# Substitutions in a minibinder against a sorbose-specific EIIA component

The binder covers a largely helical surface on the PTS system sorbose-specific EIIA component from Bacillaceae. Leucine side chains give this surface a hydrophobic character, with polar and charged residues around them. The binder, a 74-residue minibinder, meets it through helices 1 and 3 and the loops near both termini.

Target sequence: MNRAILLVSHGNLASTMKESVELIAGIQKKLFALNMNDQVTLDSFSRELESAVNQLLDRYKEIIILADIKGGTPCNAATLQVLKNSRVQVIAGFHLGLVIESCLSPVSPKELLDNTSRSICYINSTG

Starting binder sequence: SRVLTWADMQSLRDVVIRLFFEESEAEDKEAVLAEFLREFERFRDAVDSDAGAREELRRLILDFVDEYIFPPRQ

Co-folded model of the target and the binder:
């Protein structure tokens, strides 16, 4: 409830994912997106992310950052925020199911992952 | 606000090491890294039980990031 979900991504994936989530689940006031355009450095993006995090923490008790891919610049910048701020947690890698679960279920990051552990699956498999 | 364990600190360290090699312009990266790792390891037995040690280690990592990954601009 008193937690923000912040999507960070290369390009427009974060903002587009937010739109898709809201198409399916309705407006999510705690869901935010920050896109990294292709011309920013790690340092520049990290400063932008820190500003966004600080602004959100004026309104929310804590933040979960969902980064598009482990090891990418958005994820690395988010990881540095964990060191700077104990109210920040990060998941690397997101898909539609995880983002929806994060918005609807007030549970830990590990539980979010557990609850969506079967959302990506090989349909042709019986089990 | 989860308390960072020794294992969590090691995971953060590994990200910082990778960023250091990718981003830093330090002349002798192996020597710089070796000193950082030596200082980091001194906290192994204290982090899980000592909040002061956790804060000292957090500061050590952030100081390393500020010095070698995001050095102040003019």
């Amino acid at each position: 409830m008193n937690r923000a979900i912040l999507l960070v991504s290369h390009g427009n994936l974060a903002s587009t994912m937010k739109e898709s989530v809201e198409l399916i689940a309705g407006i999510q006031k705690k869901l935010f997106a920050l896109n990294m355009n292709d011309q920013v450095t790690l340092d520049s993006f990290s400063r932008e992310l820190e500003s966004a995090v600080n602004q959100l923490l004026d309104r929310y008790k804590e933040i979960i950052i969902l980064a598009d891919i482990k090891g990418g610049t958005p994820c690395n910048a988010a990881t540095l925020q964990v060191l700077k701020n104990s109210r920040v947690q990060v998941i690397a890698g997101f898909h539609l199911g995880l983002v929806i679960e994060s918005c609807l279920s007030p549970v830990s990051p590990k539980e979010l992952l557990d609850n969506t552990s079967r959302s990506i699956c090989y349909i042709n498999s019986t089990g | 606000s989860r308390v960072l364990t020794w294992a969590d600190m090691q995971s953060l360290r590994d990200v910082v090491i990778r960023l250091f090699f990718e981003e830093s312009e330090a002349e002798d990266k192996e020597a710089v890294l070796a000193e950082f790792l030596r200082e980091f390891e001194r906290f192994r037995d204290a982090v899980d039980s000592d909040a002061g040690a956790r804060e000292e280690l957090r500061r050590l990592i952030l100081d390393f990031v500020d010095e070698y990954i995001f050095p102040p601009r003019q």

All structures and binding changes described here are computed predictions, not measurements. Each candidate is made from, and compared with, the best design so far, called the template. Residues belong to the binder unless identified as the target's.

## 1. Arg18 to Gln

Arg18, in helix 1, hydrogen-bonds to target Asn76 and the backbone of target Gly71. The Gln variant is predicted to bind more tightly than the starting design and becomes the template. Gln18 keeps only the backbone bond, while Leu12 gains contact with target Thr79 and Val15 with target Asn76. The shorter, neutral side chain may let helix 1 settle closer.

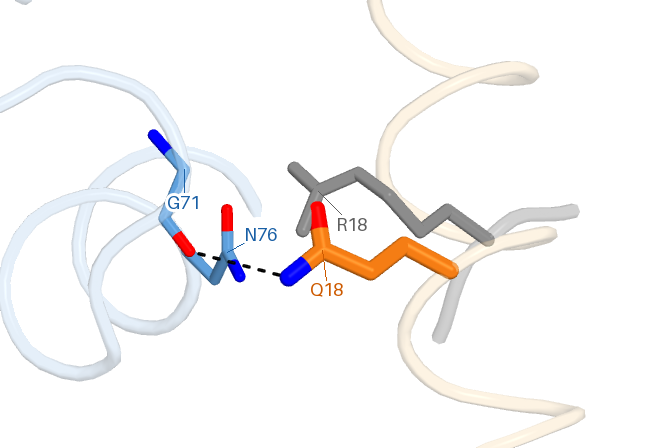
Arg18 to Gln beside target Gly71 and Asn76, with the old side chain gray, the new one orange and target residues blue. Throughout, dashed lines are the polar contacts of just the one model drawn; a bond that most other predictions lack is treated as absent in the text.

## 2. Val15 to Ser

Val15, in helix 1, rests against target Asn76 and Thr79. The prediction for Ser is a large setback, and the template stands. The binder can no longer be placed reliably on the target, perhaps because a small hydroxyl side chain cannot replace the nonpolar packing of valine.

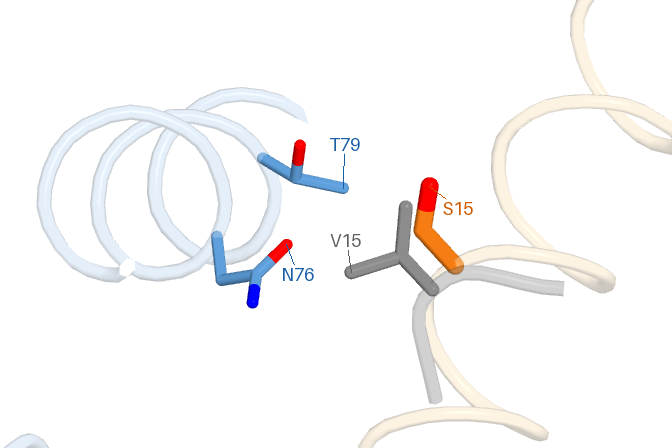
Val15 to Ser, with target Asn76 and Thr79.

## 3. Val15 to Asn and Leu62 to Gln

Val15 touches target Asn76 and Thr79, while Leu62, in helix 3, touches target Leu83 and Lys84. The pair is expected to leave the binder far less able to bind, and is dropped. No dependable complex emerges. Polar amides are probably costly to bury here, although the two effects cannot be separated.

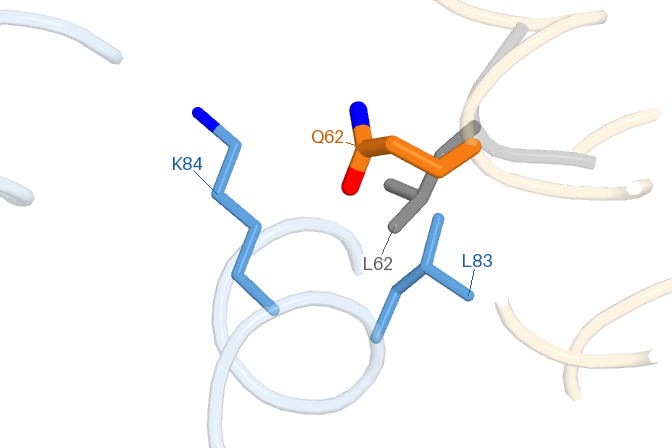
Leu62 to Gln, with target Leu83 and Lys84.

## 4. Leu19 to Trp

Leu19, in helix 1, lies among target Leu42, Asn76 and Leu80. The Trp variant is predicted to bind less tightly than the template, so Leu stays. Its position on the target is uncertain, but the indole ring may be too large for the space that leucine fills.

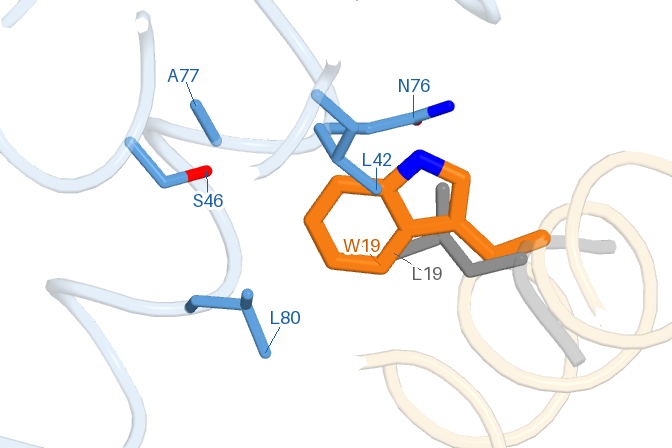
Leu19 to Trp, with target Leu42, Ser46, Asn76, Ala77 and Leu80.

## 5. Arg2 to Val

Arg2, in the N-terminal loop, leans on target Gln89. Val is computed to be a neutral change and is not kept. It retains that contact and forms a backbone-to-backbone hydrogen bond with target Ser86, while Leu12 loses target Thr79. The arginine side chain appears dispensable.

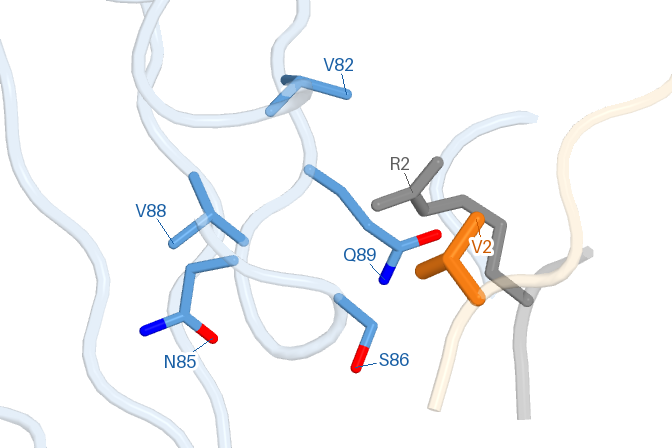
Arg2 to Val, with target Val82, Asn85, Ser86, Val88 and Gln89.

## 6. Leu12 to Asp and Phe70 to Ala

Leu12, in helix 1, contacts target Thr79, Val82 and Leu83. Phe70, in the C-terminal loop, covers target Leu42, Asp43, Ser46 and Leu80. This candidate is expected to be far less able to bind and is set aside. No binding arrangement is resolved with confidence. A charge facing nonpolar surface and the loss of a large ring could both contribute.

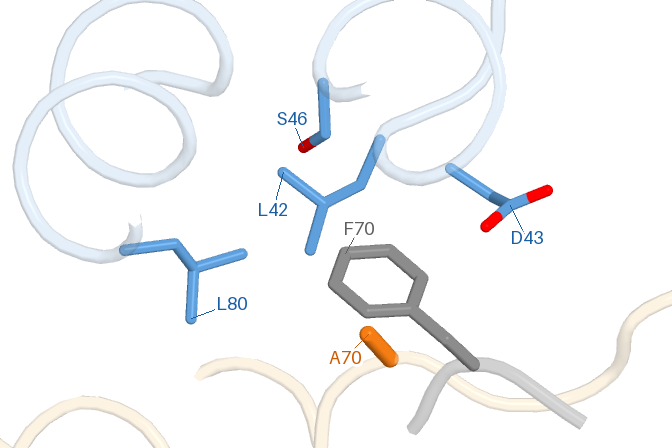
Phe70 to Ala, with target Leu42, Asp43, Ser46 and Leu80.

## 7. Leu62 to Val and Phe70 to Ile

Leu62 meets target Leu83 and Lys84, and Phe70 spans target Leu42, Asp43, Ser46 and Leu80. The variant is predicted to bind about as tightly as the template, which is retained. Val62 keeps target Leu83, Ile70 keeps target Leu42 and Leu80, and Leu12 loses target Thr79. Smaller side chains seem tolerable when they still reach the target's leucines.

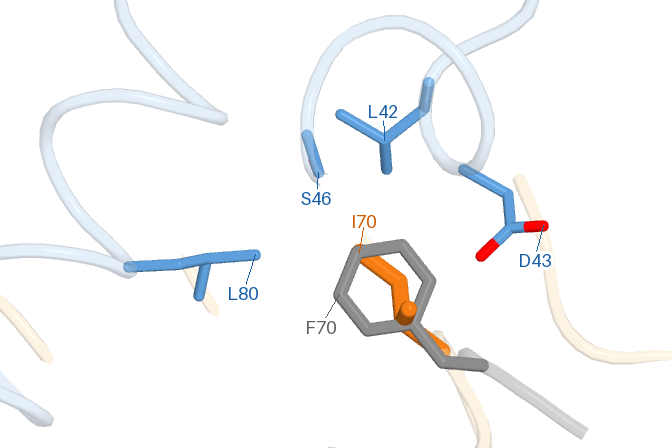
Phe70 to Ile, with target Leu42, Asp43, Ser46 and Leu80.

## 8. Arg58 to Met

Arg58, in helix 3, lies against target Leu83 and hydrogen-bonds to its backbone. Met is a predicted setback, so Arg remains. The modelled complex is too uncertain to assign contacts. Methionine offers a long nonpolar chain but no positive charge or hydrogen-bond donor, which suggests that the guanidinium group matters.

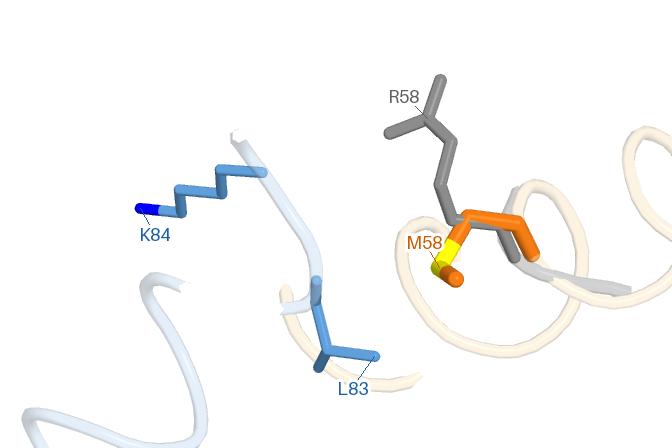
Arg58 to Met, with target Leu83 and Lys84.

## 9. Ile61 to Val and Phe70 to Ala

Ile61, in helix 3, touches target Leu83, and Phe70 covers the patch around target Leu42 and Leu80. The pair is expected to leave the binder less able to bind, and is not adopted. Val61 still reaches target Leu83, whereas Ala70 makes no consistent contact. Lost packing at position 70 is a plausible cause, though it is not isolated.

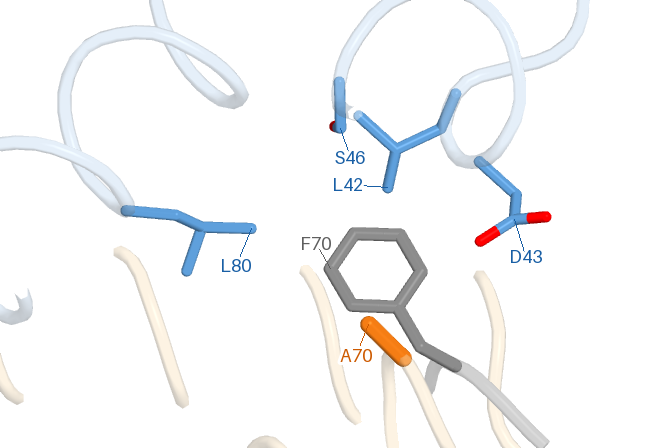
Phe70 to Ala beside target Leu42, Asp43, Ser46 and Leu80.

## 10. Phe70 to Leu

Phe70, which contacts target Leu42, Asp43, Ser46 and Leu80, now changes alone. The Leu variant is predicted to bind more tightly and becomes the template. Leu70 touches only target Leu42 and Asp43, and Leu12 loses target Thr79, but Arg73 gains a salt bridge to target Asp43. Leucine may preserve enough packing while letting the loop adjust.

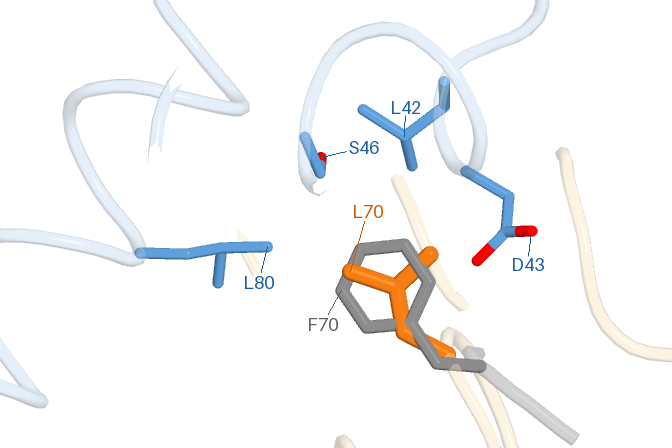
Phe70 to Leu, with target Leu42, Asp43, Ser46 and Leu80.

## 11. Leu12 to Tyr and Arg58 to Glu

Leu12 and Arg58 both touch target Leu83, and Arg58 also bonds to its backbone. The computed result is a large setback, and neither substitution is kept. Tyr12 reaches target Thr79, Val82 and Leu83, but Glu58 has no stable contact. Glutamate cannot donate the backbone hydrogen bond, although the bulk of tyrosine may also carry a cost.

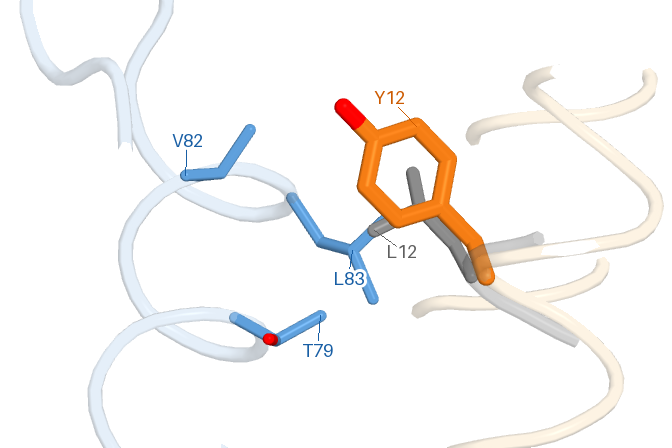
Leu12 to Tyr, with target Thr79, Val82 and Leu83.

## 12. Leu12 to Ile

In the template, Leu12 rests on target Leu83. Ile is expected to leave the binder far better able to bind, and is carried forward. Ile12 contacts both target Thr79 and Leu83, and Gln18 gains a hydrogen bond to target Asn76. Because the two side chains are isomers, the gain probably reflects shape, with branching nearer the backbone fitting the target helix better.

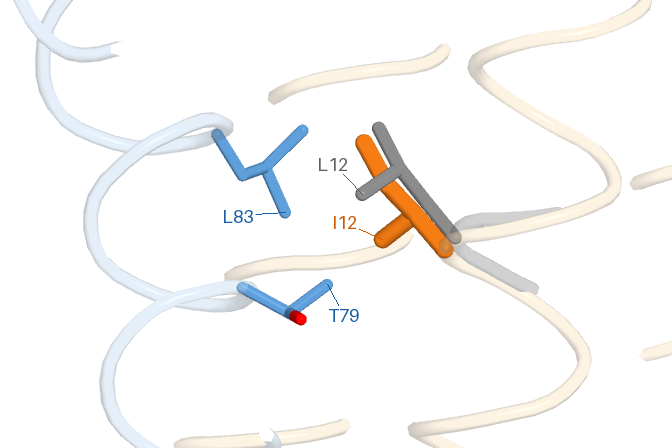
Leu12 to Ile, with target Thr79 and Leu83.

## 13. Leu19 to Gly and Arg58 to Tyr

Leu19 sits among target Leu42, Asn76 and Leu80, and Arg58 hydrogen-bonds to the backbone of target Leu83. The variant is predicted to bind far less tightly and is discarded. It yields no trustworthy placement. Glycine removes a packing side chain and may destabilize helix 1, while tyrosine lacks the charge and flexibility of arginine. Either could be responsible.

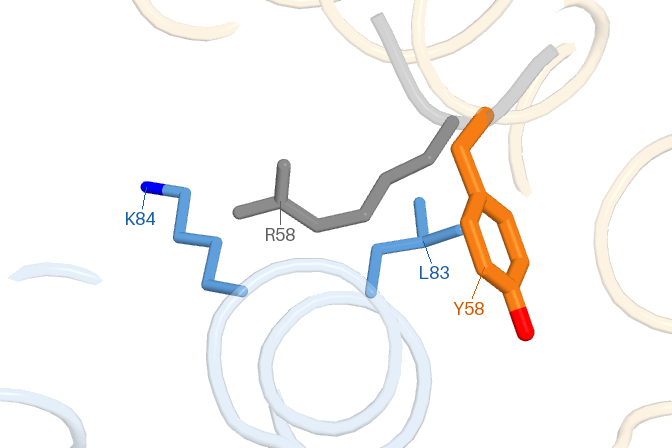
Arg58 to Tyr, with target Leu83 and Lys84.

## 14. Leu4 to Phe and Gln18 to Arg

Leu4, in the N-terminal loop, grazes target Val82 and Leu83, and Gln18 hydrogen-bonds to target Gly71 and Asn76. The prediction is a large setback, leaving the template unchanged. Phe4 packs more fully on the same two residues, but Arg18 makes neither bond. Arg2 also loses target Gln89, and Ile12 loses target Thr79. The result agrees with the preference for Gln in candidate 1, though Phe4 may share responsibility.

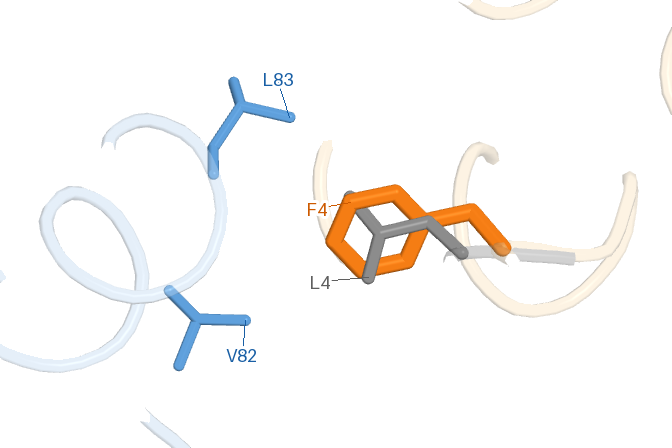
Leu4 to Phe, with target Val82 and Leu83.

## 15. Leu62 to Met

Leu62 lies against target Leu83 and Lys84. Met is expected to leave the binder about as able to bind, and is not adopted. Met62 keeps both contacts, consistent with some freedom in nonpolar shape here. Arg58 loses its bond to the backbone of target Leu83, so that bond alone may not explain the value of arginine.

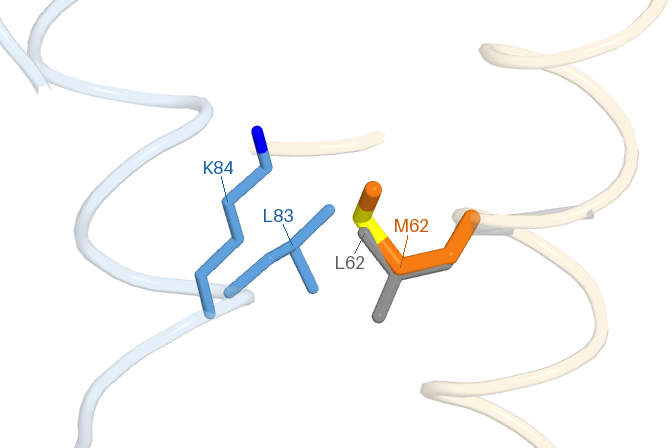
Leu62 to Met, with target Leu83 and Lys84.

## 16. Val15 to Ile

Val15 contacts target Asn76 and Thr79. The Ile variant is predicted to bind far less tightly, so Val stays. Ile15 keeps both contacts, but Ile12 loses target Thr79, Gln18 its bond to target Asn76, and Leu19 its contact with target Leu80. One extra carbon may be enough to wedge helix 1 away from the surface.

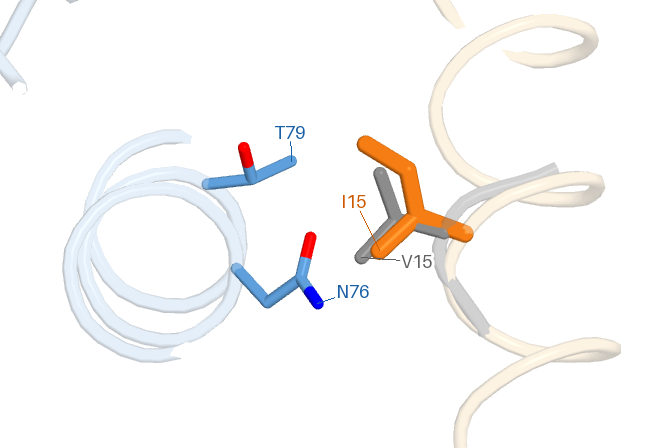
Val15 to Ile, with target Asn76 and Thr79.

## 17. Arg2 to Tyr and Val16 to Ile

Arg2 touches target Gln89 and, in this template, shares a backbone hydrogen bond with target Ser86. Val16, in helix 1, only brushes target Leu80. The pair is a computed improvement and is carried forward. Tyr2 and Ile16 make the same contacts as their predecessors, so the contacts do not explain the gain, and neither substitution can be credited alone.

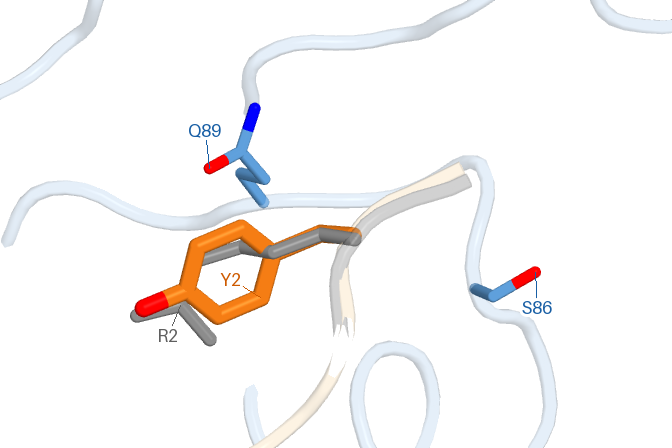
Arg2 to Tyr, with target Ser86 and Gln89.

## 18. Asp28 to Asn and Ile61 to Met

Asp28 lies in a loop with no lasting target contact, and Ile61 touches target Leu83. This candidate is expected to be better able to bind and becomes the template. Asn28 remains unengaged and Met61 still meets target Leu83, so the contacts offer no explanation. A more adaptable side chain at 61 or the removal of a negative charge might help.

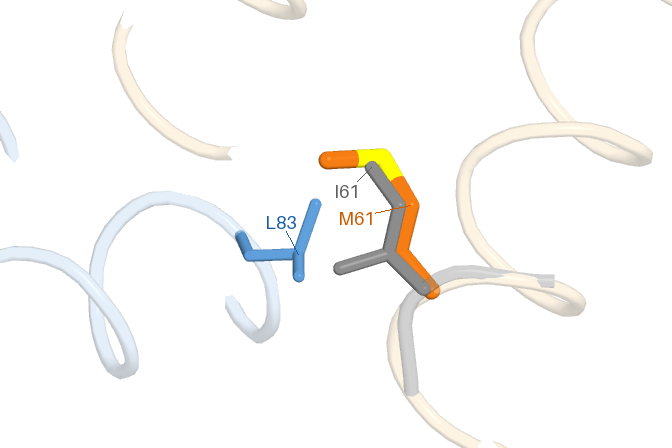
Ile61 to Met, with target Leu83.

## 19. Phe20 to Val and Leu70 to Phe

Phe20, in helix 1, has no regular target contact, while Leu70 touches target Leu42 and Asp43. The variant is predicted to bind about as tightly as the template and is not kept. Val20 stays off the interface, Phe70 regains target Ser46 and Leu80, and Arg73 loses contact with target Arg47. The broader footprint brings no evident advantage, although Val20 clouds the comparison with candidate 10.

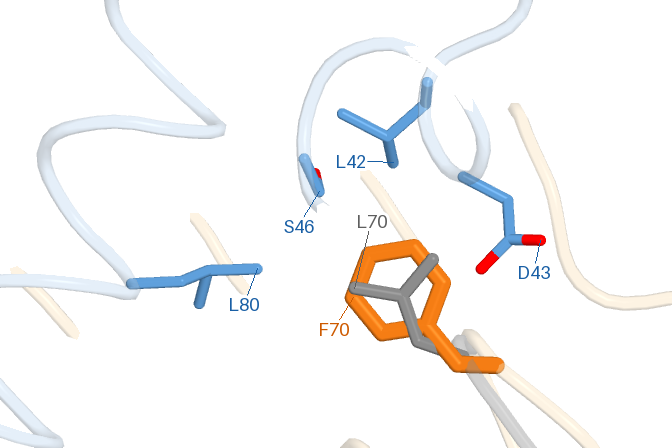
Leu70 to Phe, with target Leu42, Asp43, Ser46 and Leu80.

## The resulting design and what the target favors

Candidate 18 is the best design overall and is predicted to bind far more tightly than the start, with a confidently modelled interface. It carries Arg2 to Tyr, Leu12 to Ile, Val16 to Ile, Arg18 to Gln, Asp28 to Asn, Ile61 to Met and Phe70 to Leu.

Final binder sequence: SYVLTWADMQSIRDVIIQLFFEESEAENKEAVLAEFLREFERFRDAVDSDAGAREELRRLMLDFVDEYILPPRQ

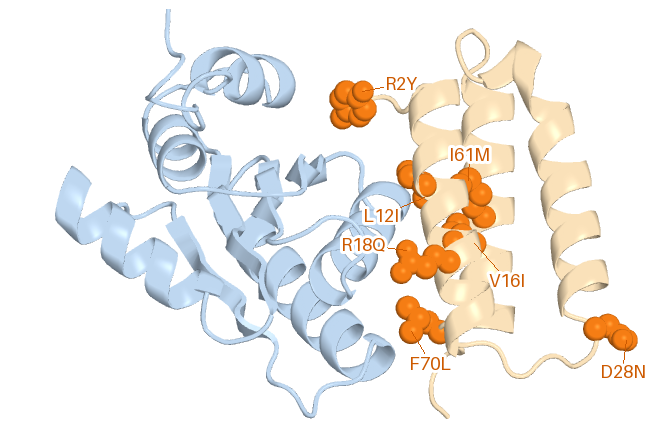
The final complex, with the target pale blue, the binder pale orange and side chains that differ from the start as orange spheres.

The predictions favor closely fitted aliphatic side chains over target Leu42, Thr79, Leu80 and Leu83. Helix 1 appears especially sensitive to shape, preferring Ile at 12, Val at 15 and Leu at 19. In helix 3, Met61 and Leu62 cover target Leu83, while the unvaried Val65 covers target Leu80, and position 62 accepts other nonpolar residues. Position 70 favors a substantial hydrophobic side chain, with Leu preferred to Phe in the one direct comparison.

Around this core, the predictions favor Gln18 and Arg58, which hydrogen-bond to the target backbone at Gly71 and Leu83, respectively. Position 2 is more permissive, bonding to target Ser86 through its own backbone whether it is Arg, Val or Tyr.

The substitutions to avoid, on the evidence of single changes, are Ser or Ile at 15, Trp at 19 and Met at 58. Paired changes also argue, less directly, against polar or charged residues in the core, other replacements for Arg58, and trimming positions 19 or 70 to Gly or Ala. Overall, the modelled target favors side chains that fit without disturbing their neighbors over those that simply touch more of its surface.